Shaping a nanobody against a DUF1311 protein

How does a binder grip a helical surface where acidic side chains lie among hydrophobic and aromatic ones? It must cover the oily patches while offering a hydrogen bond or a positive charge to the carboxylates it shields from water. That is the problem posed by this site on a DUF1311 domain-containing protein from Enterobacterales. All structures and outcomes here are computed predictions, unverified by experiment.

The target sequence: MKWITLAIIVFATPVLGEEYSYGSPIAVCLNNNTIPYINTDRPAIEIVDEAYEKCQDVLAQWDKERESLPPEMVVSQDEEFHAFYVHMIESRRKLDTNKK

The starting nanobody: QVQLQESGGGLVQPGSSLRLSCAASGFDFSKFNLHWVRQAPGKGPEWVSIIYHHRDKSNYATSVKGRFSISRDNPSKTLYLQMNSLRPEDSAVYYCARPYNEDTSVASNYSDLYRGQGTQVTVSS

Predicted complex (target, then binder):
């Protein structure tokens, strides 16, 4: 629970054109590898899975930082974090469709 | 149409090994995280292990870490659990499980999953 709250706080400093360079290393990597592809025809889960492949080193470091947490908590965070990016792409696509 | 069928359980002595299998059908096997859960008589379900579809990664409950190994074979649509150094407290019905949706965590919510009928593992001297 606290881990998700910390990731959300990442956007507290509004600087024009640089919002996704701000925050934890994993959020920076995943933002840079998902956001540019929102307006493509590609399935959202494929975009996110490819981003996870590109961000493997940062993801591995995040795994090491969580070694002391209960495994059930780590698994829940992993599934929730991946789902967040899938939903972000899908929600942005619905918003763009509705504006048209 | 989601079907999961566990096998490979049995009655063994402490310190033994067993390999469980789970044959899957009715869904795109390679696109889902997969779990093992277990339930001992008179107890609630206990999460055992996950293997991710999108990472080369697995995780285990503290009680089995270092003794159990999860693996998958996407071409044969089969999930495995290698159980080594078995203890009496490992005795349970073992289920393979798939999340109801791609977004659902099995480790924190056992009511939103597909599972099979289970396979009994009994570790007794």
């Amino acid at each position: 629970m606290k881990w998700i709250t910390l990731a959300i706080i990442v956007f507290a400093t509004p600087v024009l054109g640089e919002e996704y360079s701000y925050g934890s290393p994993i959020a920076v990597c995943l933002n840079n590898n998902t956001i540019p592809y929102i307006n493509t025809d590609r399935p959202a889960i494929e975009i996110v899975d490819e981003a996870y492949e590109k961000c493997q080193d940062v993801l591995a470091q995040w795994d090491k930082e969580r070694e002391s947490l209960p495994p059930e908590m780590v698994v829940s965070q992993d599934e929730e974090f991946h789902a967040f990016y899938v939903h972000m792409i899908e929600s942005r696509r619905k918003l763009d469709t509705n504006k048209k | 149409q989601v079907q999961l069928q566990e096998s490979g359980g049995g009655l063994v002595q402490p310190g033994s090994s067993l390999r469980l299998s789970c044959a899957a059908s009715g869904f795109d096997f390679s696109k889902f995280n997969l779990h093992w859960v277990r339930q001992a008589p008179g107890k609630g379900p206990e999460w055992v292990s996950i293997i991710y579809h999108h990472r080369d990664k697995s995780n285990y409950a503290t009680s089995v870490k270092g003794r159990f190994s999860i693996s998958r074979d996407n071409p044969s649509k089969t999930l495995y659990l290698q159980m080594n150094s078995l203890r009496p407290e490992d005795s349970a019905v073992y289920y393979c499980a798939r999340p109801y949706n791609e977004d659902t965590s099995v480790a924190s919510n056992y009511s939103d999953l597909y599972r099979g009928q289970g396979t009994q593992v009994t570790v007794s001297s």

Numbering runs sequentially along each chain, not by an antibody scheme. Each step makes substitutions in the current lead, the best nanobody so far.

Binder His35 in CDR1 grazes target Val75 and Glu79, while binder Tyr52 in CDR2 rests against target Asp78 and hydrogen-bonds to it. Would a variant carrying histidine 35 to asparagine and tyrosine 52 to asparagine bind the target better or worse than the current lead? Far worse, the model predicts, and it finds no reliable pose. Asparagine may be too short to reach target Asp78, though either substitution could be responsible.

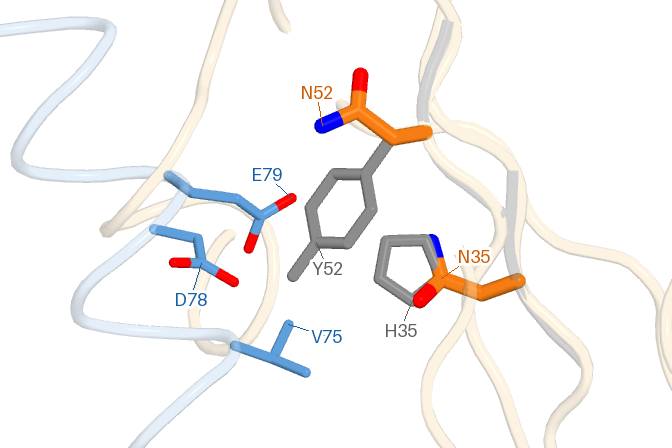
Histidine 35 and tyrosine 52 to asparagine, overlaid on the earlier pose, with old side chains gray, new ones orange and target Val75, Asp78 and Glu79 blue. Only one of the repeated predictions is pictured each time, with dashes for its possible hydrogen bonds; the text follows the consensus of the predictions, so the two can differ.

In CDR3, Asn101 has no steady partner and Ala107 sits against target Val75. Is asparagine 101 to aspartate, with alanine 107 to valine, deleterious to binding? Yes, it is predicted to be. The nanobody docks differently, with Val107 making a backbone hydrogen bond to target Gln77 and Asp101 still unengaged. The larger valine may not fit where alanine does.

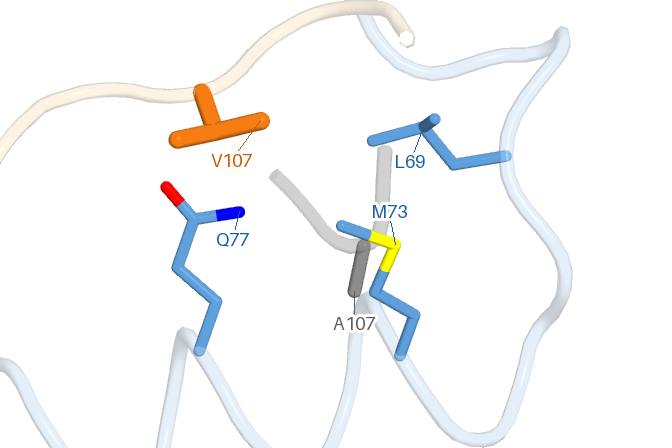
Alanine 107 to valine in the new pose, near target Leu69, Met73 and Gln77.

Can alanine 107 to valine alone, altering that same contact with target Val75, out-bind the current lead? No, its predicted binding falls far short. The pose changes again, and Val107 meets target Met73 and makes the backbone bond to Gln77. Valine is thus enough to do harm, probably because its branches crowd a close fit.

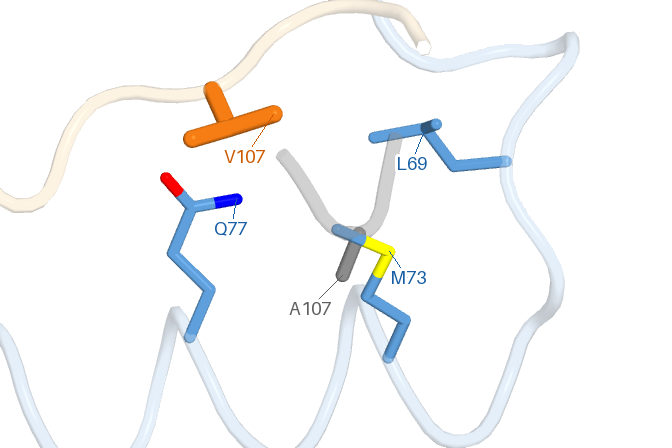
Alanine 107 to valine alone in the new pose, near target Leu69, Met73 and Gln77.

Asp103 in CDR3 leans on target His87 and hydrogen-bonds to it. Would the aspartate 103 to leucine variant bind better or worse than the current lead? Much worse in the prediction, with no dependable placement. Leucine cannot keep the hydrogen bond, and its greasy bulk may also be awkward in this loop.

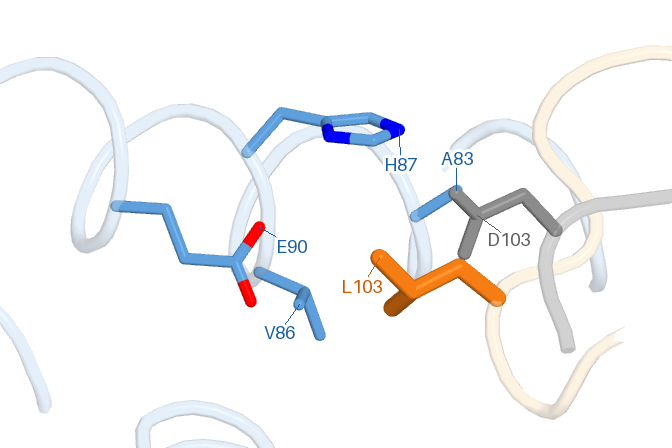
Aspartate 103 to leucine, overlaid near target Ala83, Val86, His87 and Glu90.

In CDR2, Ile50 touches target Val75. Arg55 lies along target Tyr52 and Leu59 and forms a salt bridge with Asp63, close to the like charge of target Arg66. Is isoleucine 50 to valine, with arginine 55 to isoleucine, deleterious? Yes, severely so in the model, which cannot settle on a pose. Losing the salt bridge is a plausible cause, but trimming Ile50 may contribute.

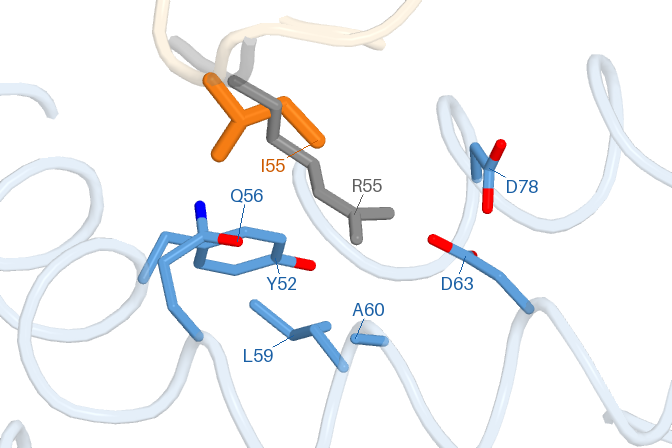
Arginine 55 to isoleucine, overlaid near target Tyr52, Leu59 and Asp63.

In CDR3, Asp103 hydrogen-bonds to target His87, and Ser105 to target Glu79. Can aspartate 103 to serine, with serine 105 to histidine, out-bind the current lead? No, a tie is predicted, and neither is kept. The pose shifts, leaving Ser103 without a steady contact and His105 brushing target Ile45. Binder Asn33 gains a hydrogen bond to target Glu79, which may offset the losses.

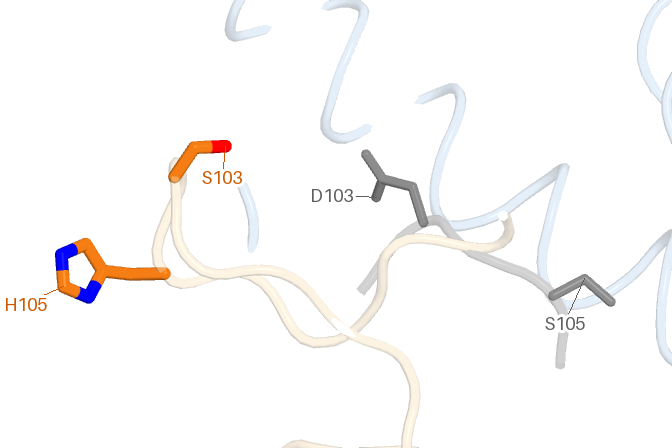
Aspartate 103 to serine and serine 105 to histidine in the new pose, with no target residue near enough to draw.

Asn33 in CDR1 only skims target Glu79 in the current lead, where Ser105 supplies the hydrogen bond. Would asparagine 33 to serine, with serine 105 to methionine, bind better or worse than that lead? Far worse, by prediction, and no clear pose emerges. Together they may leave that carboxylate without a polar partner.

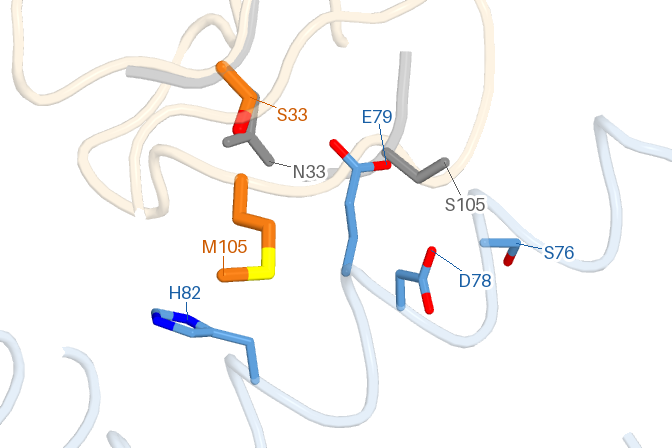
Asparagine 33 to serine and serine 105 to methionine, overlaid near target Ser76, Asp78, Glu79 and His82.

Glu102 in CDR3 rests on target Ile45, and Ser105 bonds to target Glu79. Is glutamate 102 to aspartate, with serine 105 to threonine, deleterious? Yes, modelled binding drops sharply and the placement becomes uncertain. Both substitutions preserve the functional group, so shorter reach or added branching is the likely trouble.

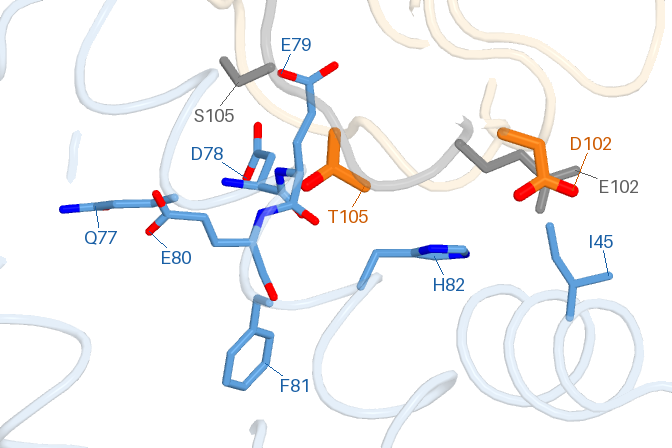
Glutamate 102 to aspartate and serine 105 to threonine, overlaid near target Ile45, Glu79 and His82.

His54 in CDR2 nestles against the rings of target Tyr52 and His82. Can histidine 54 to alanine out-bind the current lead? No, it is predicted to fall well short, with no trustworthy pose. A methyl group presumably cannot fill the space that the ring occupies.

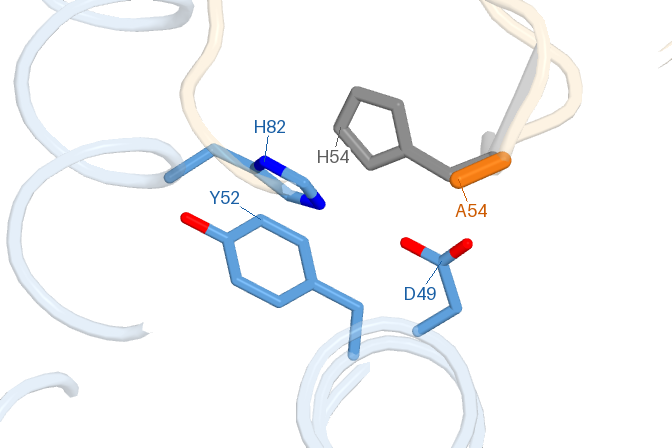
Histidine 54 to alanine, overlaid near target Asp49, Tyr52 and His82.

Would histidine 54 to tyrosine, at that same contact with target Tyr52 and His82, bind better or worse than the current lead? Better, the model predicts, and this becomes the current lead. Tyr54 keeps both ring contacts and hydrogen-bonds to the backbone of target Asp78. Binder His53 now touches target Ile45, while binder Lys57 loses both a salt bridge to target Asp78 and its unfavorable closeness to target Arg66. The larger ring probably fills this aromatic patch more fully.

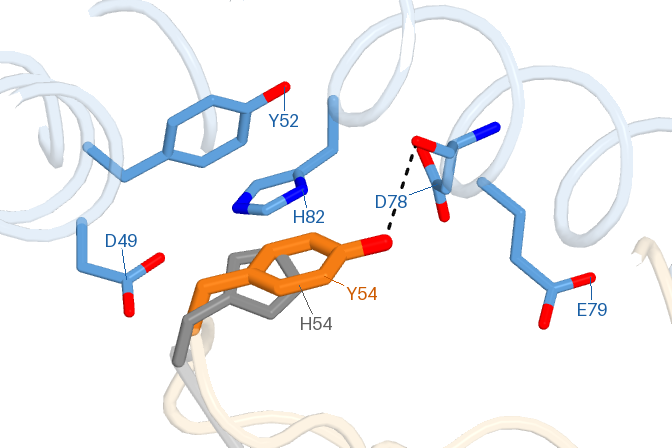
Histidine 54 to tyrosine, with target Asp49, Tyr52, Asp78, Glu79 and His82.

Binder Glu102 now lies against target Ile45 and Val86 and hydrogen-bonds to His82. Is glutamate 102 to isoleucine deleterious? Yes, strongly so in the prediction, and no convincing pose remains. In this lead, the loop may depend on glutamate's reach or its hydrogen bond.

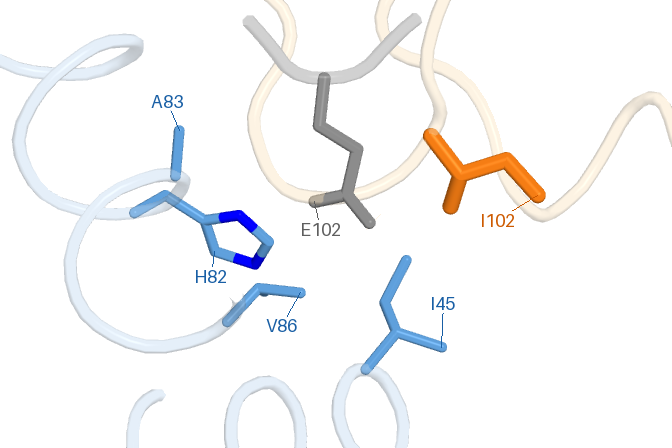
Glutamate 102 to isoleucine, overlaid near target Ile45, His82, Ala83 and Val86.

His53 in CDR2 touches target Ile45, and binder Asp103 still bonds to target His87. Can histidine 53 to tyrosine, with aspartate 103 to glycine, out-bind the current lead? Yes, it is predicted to, and both are carried forward. Tyr53 presses against target Asp49 and hydrogen-bonds to it, while Gly103 grazes target Glu79, Glu80 and Ala83. Binder Ser105 and Ala107 gain contacts with target Ser76 and Glu72, respectively, though Tyr54 loses its backbone bond and Glu102 leaves target Ile45. Tyrosine may suit the carboxylate and glycine may let CDR3 settle, but the credit cannot be divided.

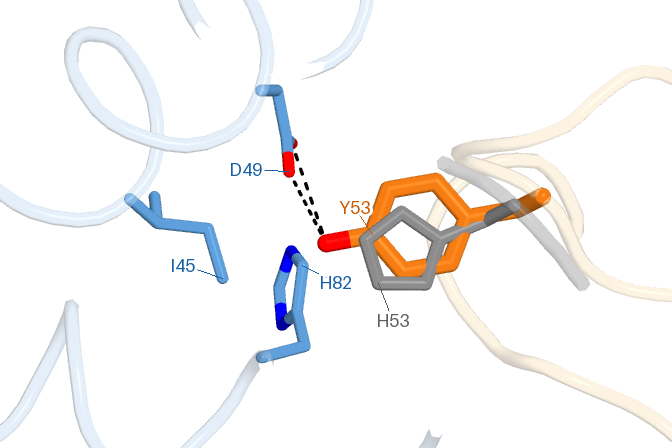
Histidine 53 to tyrosine, with target Ile45, Asp49 and His82.

In CDR2, Tyr53 bonds to target Asp49 and Asn59 sits on target Val75. Would tyrosine 53 to asparagine, with asparagine 59 to methionine, bind better or worse than the current lead? Much worse, according to the model, which cannot place it securely. Asparagine may not reach the carboxylate, or methionine may crowd the valine.

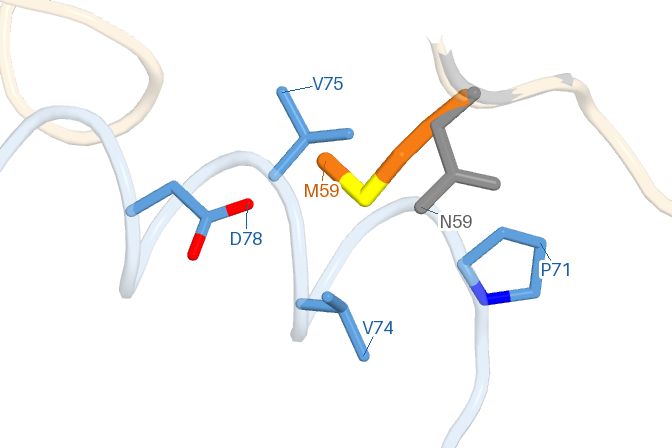
Asparagine 59 to methionine, overlaid near target Pro71, Val74, Val75 and Asp78.

Binder Tyr52 still covers target Asp78 and hydrogen-bonds to it. Is tyrosine 52 to aspartate deleterious? Yes, predicted binding is far weaker, with no reliable pose. The substitution removes the ring and brings a negative charge toward another. Since the earlier variant with neutral asparagine here also fares badly, repulsion may be only part of the reason.

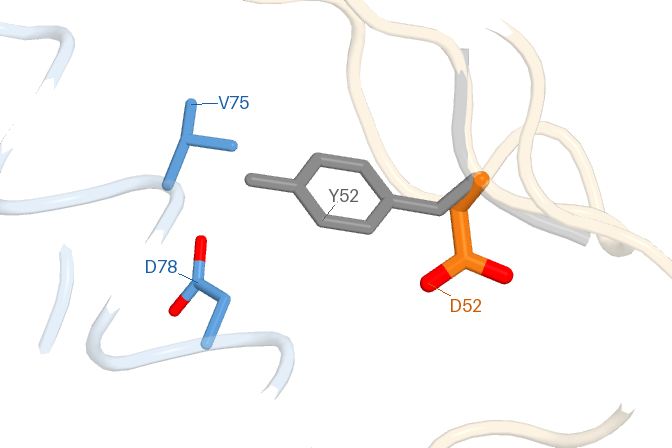
Tyrosine 52 to aspartate, overlaid near target Val75 and Asp78.

In CDR2, Tyr53 pairs with target Asp49, and Lys57 forms a salt bridge with target Asp63. Can tyrosine 53 to tryptophan, with lysine 57 to serine, out-bind the current lead? No, it falls far short in the model and finds no settled position. Losing the tyrosine hydroxyl and the positive charge could leave either aspartate poorly matched.

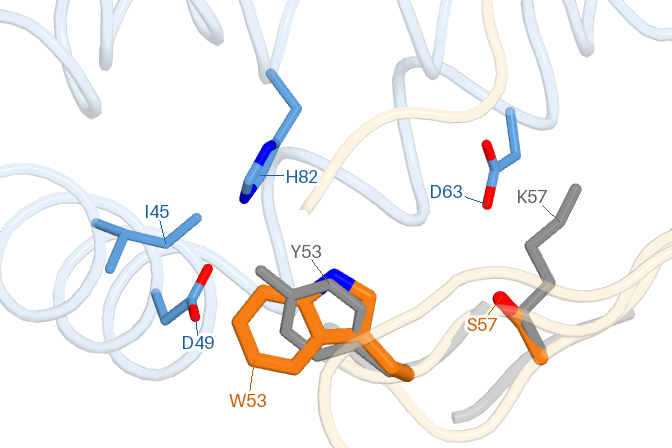
Tyrosine 53 to tryptophan and lysine 57 to serine, overlaid near target Ile45, Asp49, Asp63 and His82.

Binder Glu102 now hydrogen-bonds to target His82 and touches Ala83. In this setting, would the glutamate 102 to isoleucine variant bind better or worse than the current lead? Neither, as predicted binding is about the same, and glutamate stays. Ile102 lies against target Ala83, Val86 and His87, while binder Ser105 loses its bond to target Glu79. Hydrophobic contact seems to repay the lost hydrogen bonds. The same substitution is very costly before Tyr53 and Gly103 arrive, so they may seat the loop in a way that accommodates it.

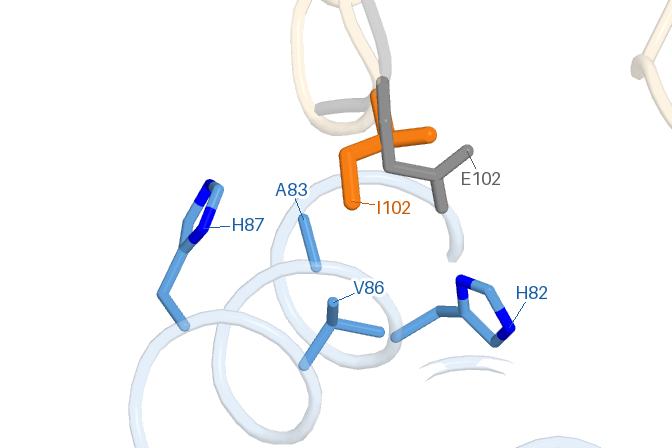
Glutamate 102 to isoleucine, with target His82, Ala83, Val86 and His87.

Binder Tyr53 bonds to target Asp49. Binder Arg55 still lies along target Tyr52 and Leu59, near Arg66, bonding to the Leu59 backbone and pairing with Asp63. Is tyrosine 53 to phenylalanine, with arginine 55 to lysine, deleterious? Yes, the computed loss is large and the pose is unresolved. Ring and charge both survive, which suggests that the hydroxyl, arginine's flat hydrogen-bonding tip, or both matter.

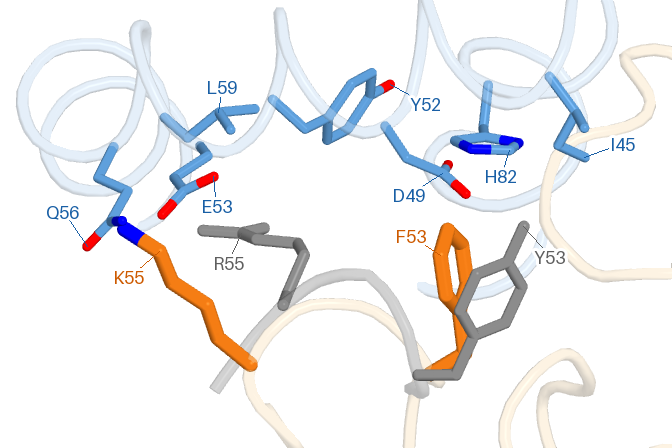
Tyrosine 53 to phenylalanine and arginine 55 to lysine, overlaid near target Asp49, Tyr52 and Leu59.

Binder Asn33 now hydrogen-bonds to target Glu79, and Ser105 to both target Ser76 and Glu79. Can asparagine 33 to histidine, with serine 105 to threonine, out-bind the current lead? No, it is expected to fall far short. His33 merely skims target Glu79, and Thr105 touches it without bonding. Binder Ile50 loses contact with that glutamate and binder Ser108 loses its bond to target Ser76, although Tyr54 regains its backbone bond to target Asp78. The added bulk probably disrupts a tight polar network.

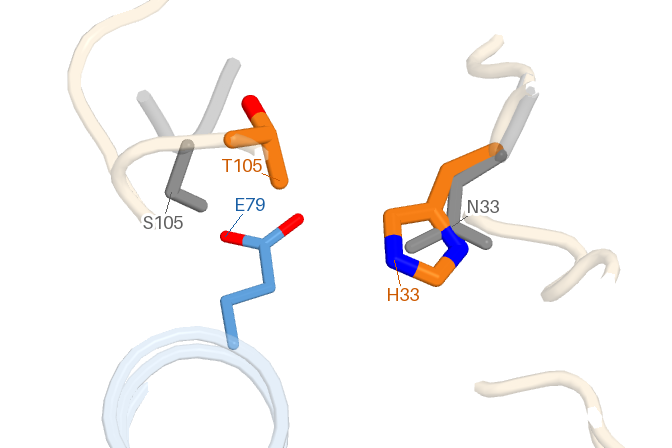
Asparagine 33 to histidine and serine 105 to threonine in the new pose, beside target Glu79.

Which design comes out best? It carries histidine 53 to tyrosine, histidine 54 to tyrosine and aspartate 103 to glycine. Its interface is modelled with confidence, and it is predicted to bind far better than the start.

Its sequence: QVQLQESGGGLVQPGSSLRLSCAASGFDFSKFNLHWVRQAPGKGPEWVSIIYYYRDKSNYATSVKGRFSISRDNPSKTLYLQMNSLRPEDSAVYYCARPYNEGTSVASNYSDLYRGQGTQVTVSS

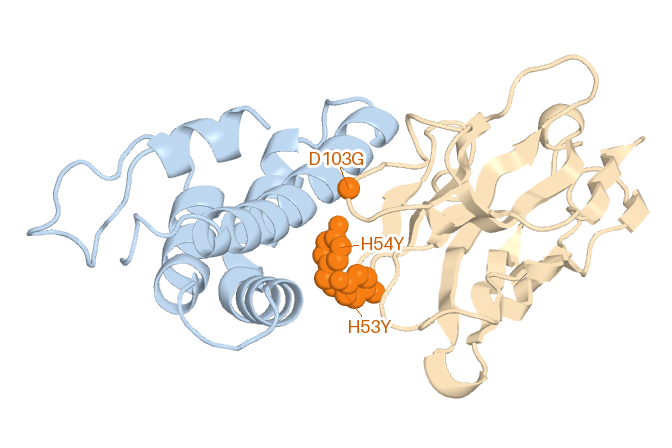
The final complex, with the target pale blue, the binder pale orange and side chains that differ from the start as orange spheres.

What, then, does this target want from a binder? The predictions favor an aromatic, hydrogen-bonding CDR2, with Tyr52 on target Asp78, Tyr53 on target Asp49, and Tyr54 against target Tyr52 and His82. Binder Arg55 and Lys57 supply positive charge for target Asp63. The evidence is most direct for binder positions 52 and 54, since the others change only in pairs.

Elsewhere on the binder, they favor compact polar groups at Asn33, Ser105 and Ser108 around target Ser76 and Glu79. Framework Trp47, together with Ile50, Asn59 and a small Ala107, covers target Val75. Binder position 103 works with glycine, and position 102 accepts glutamate or, with Tyr53 and Gly103 present, isoleucine.

The predictions argue against removing the rings at binder positions 52 and 54, and against leucine at 103 or valine at 107. Even conservative substitutions deserve caution, because this site appears to depend on the reach and shape of a polar group as well as its charge.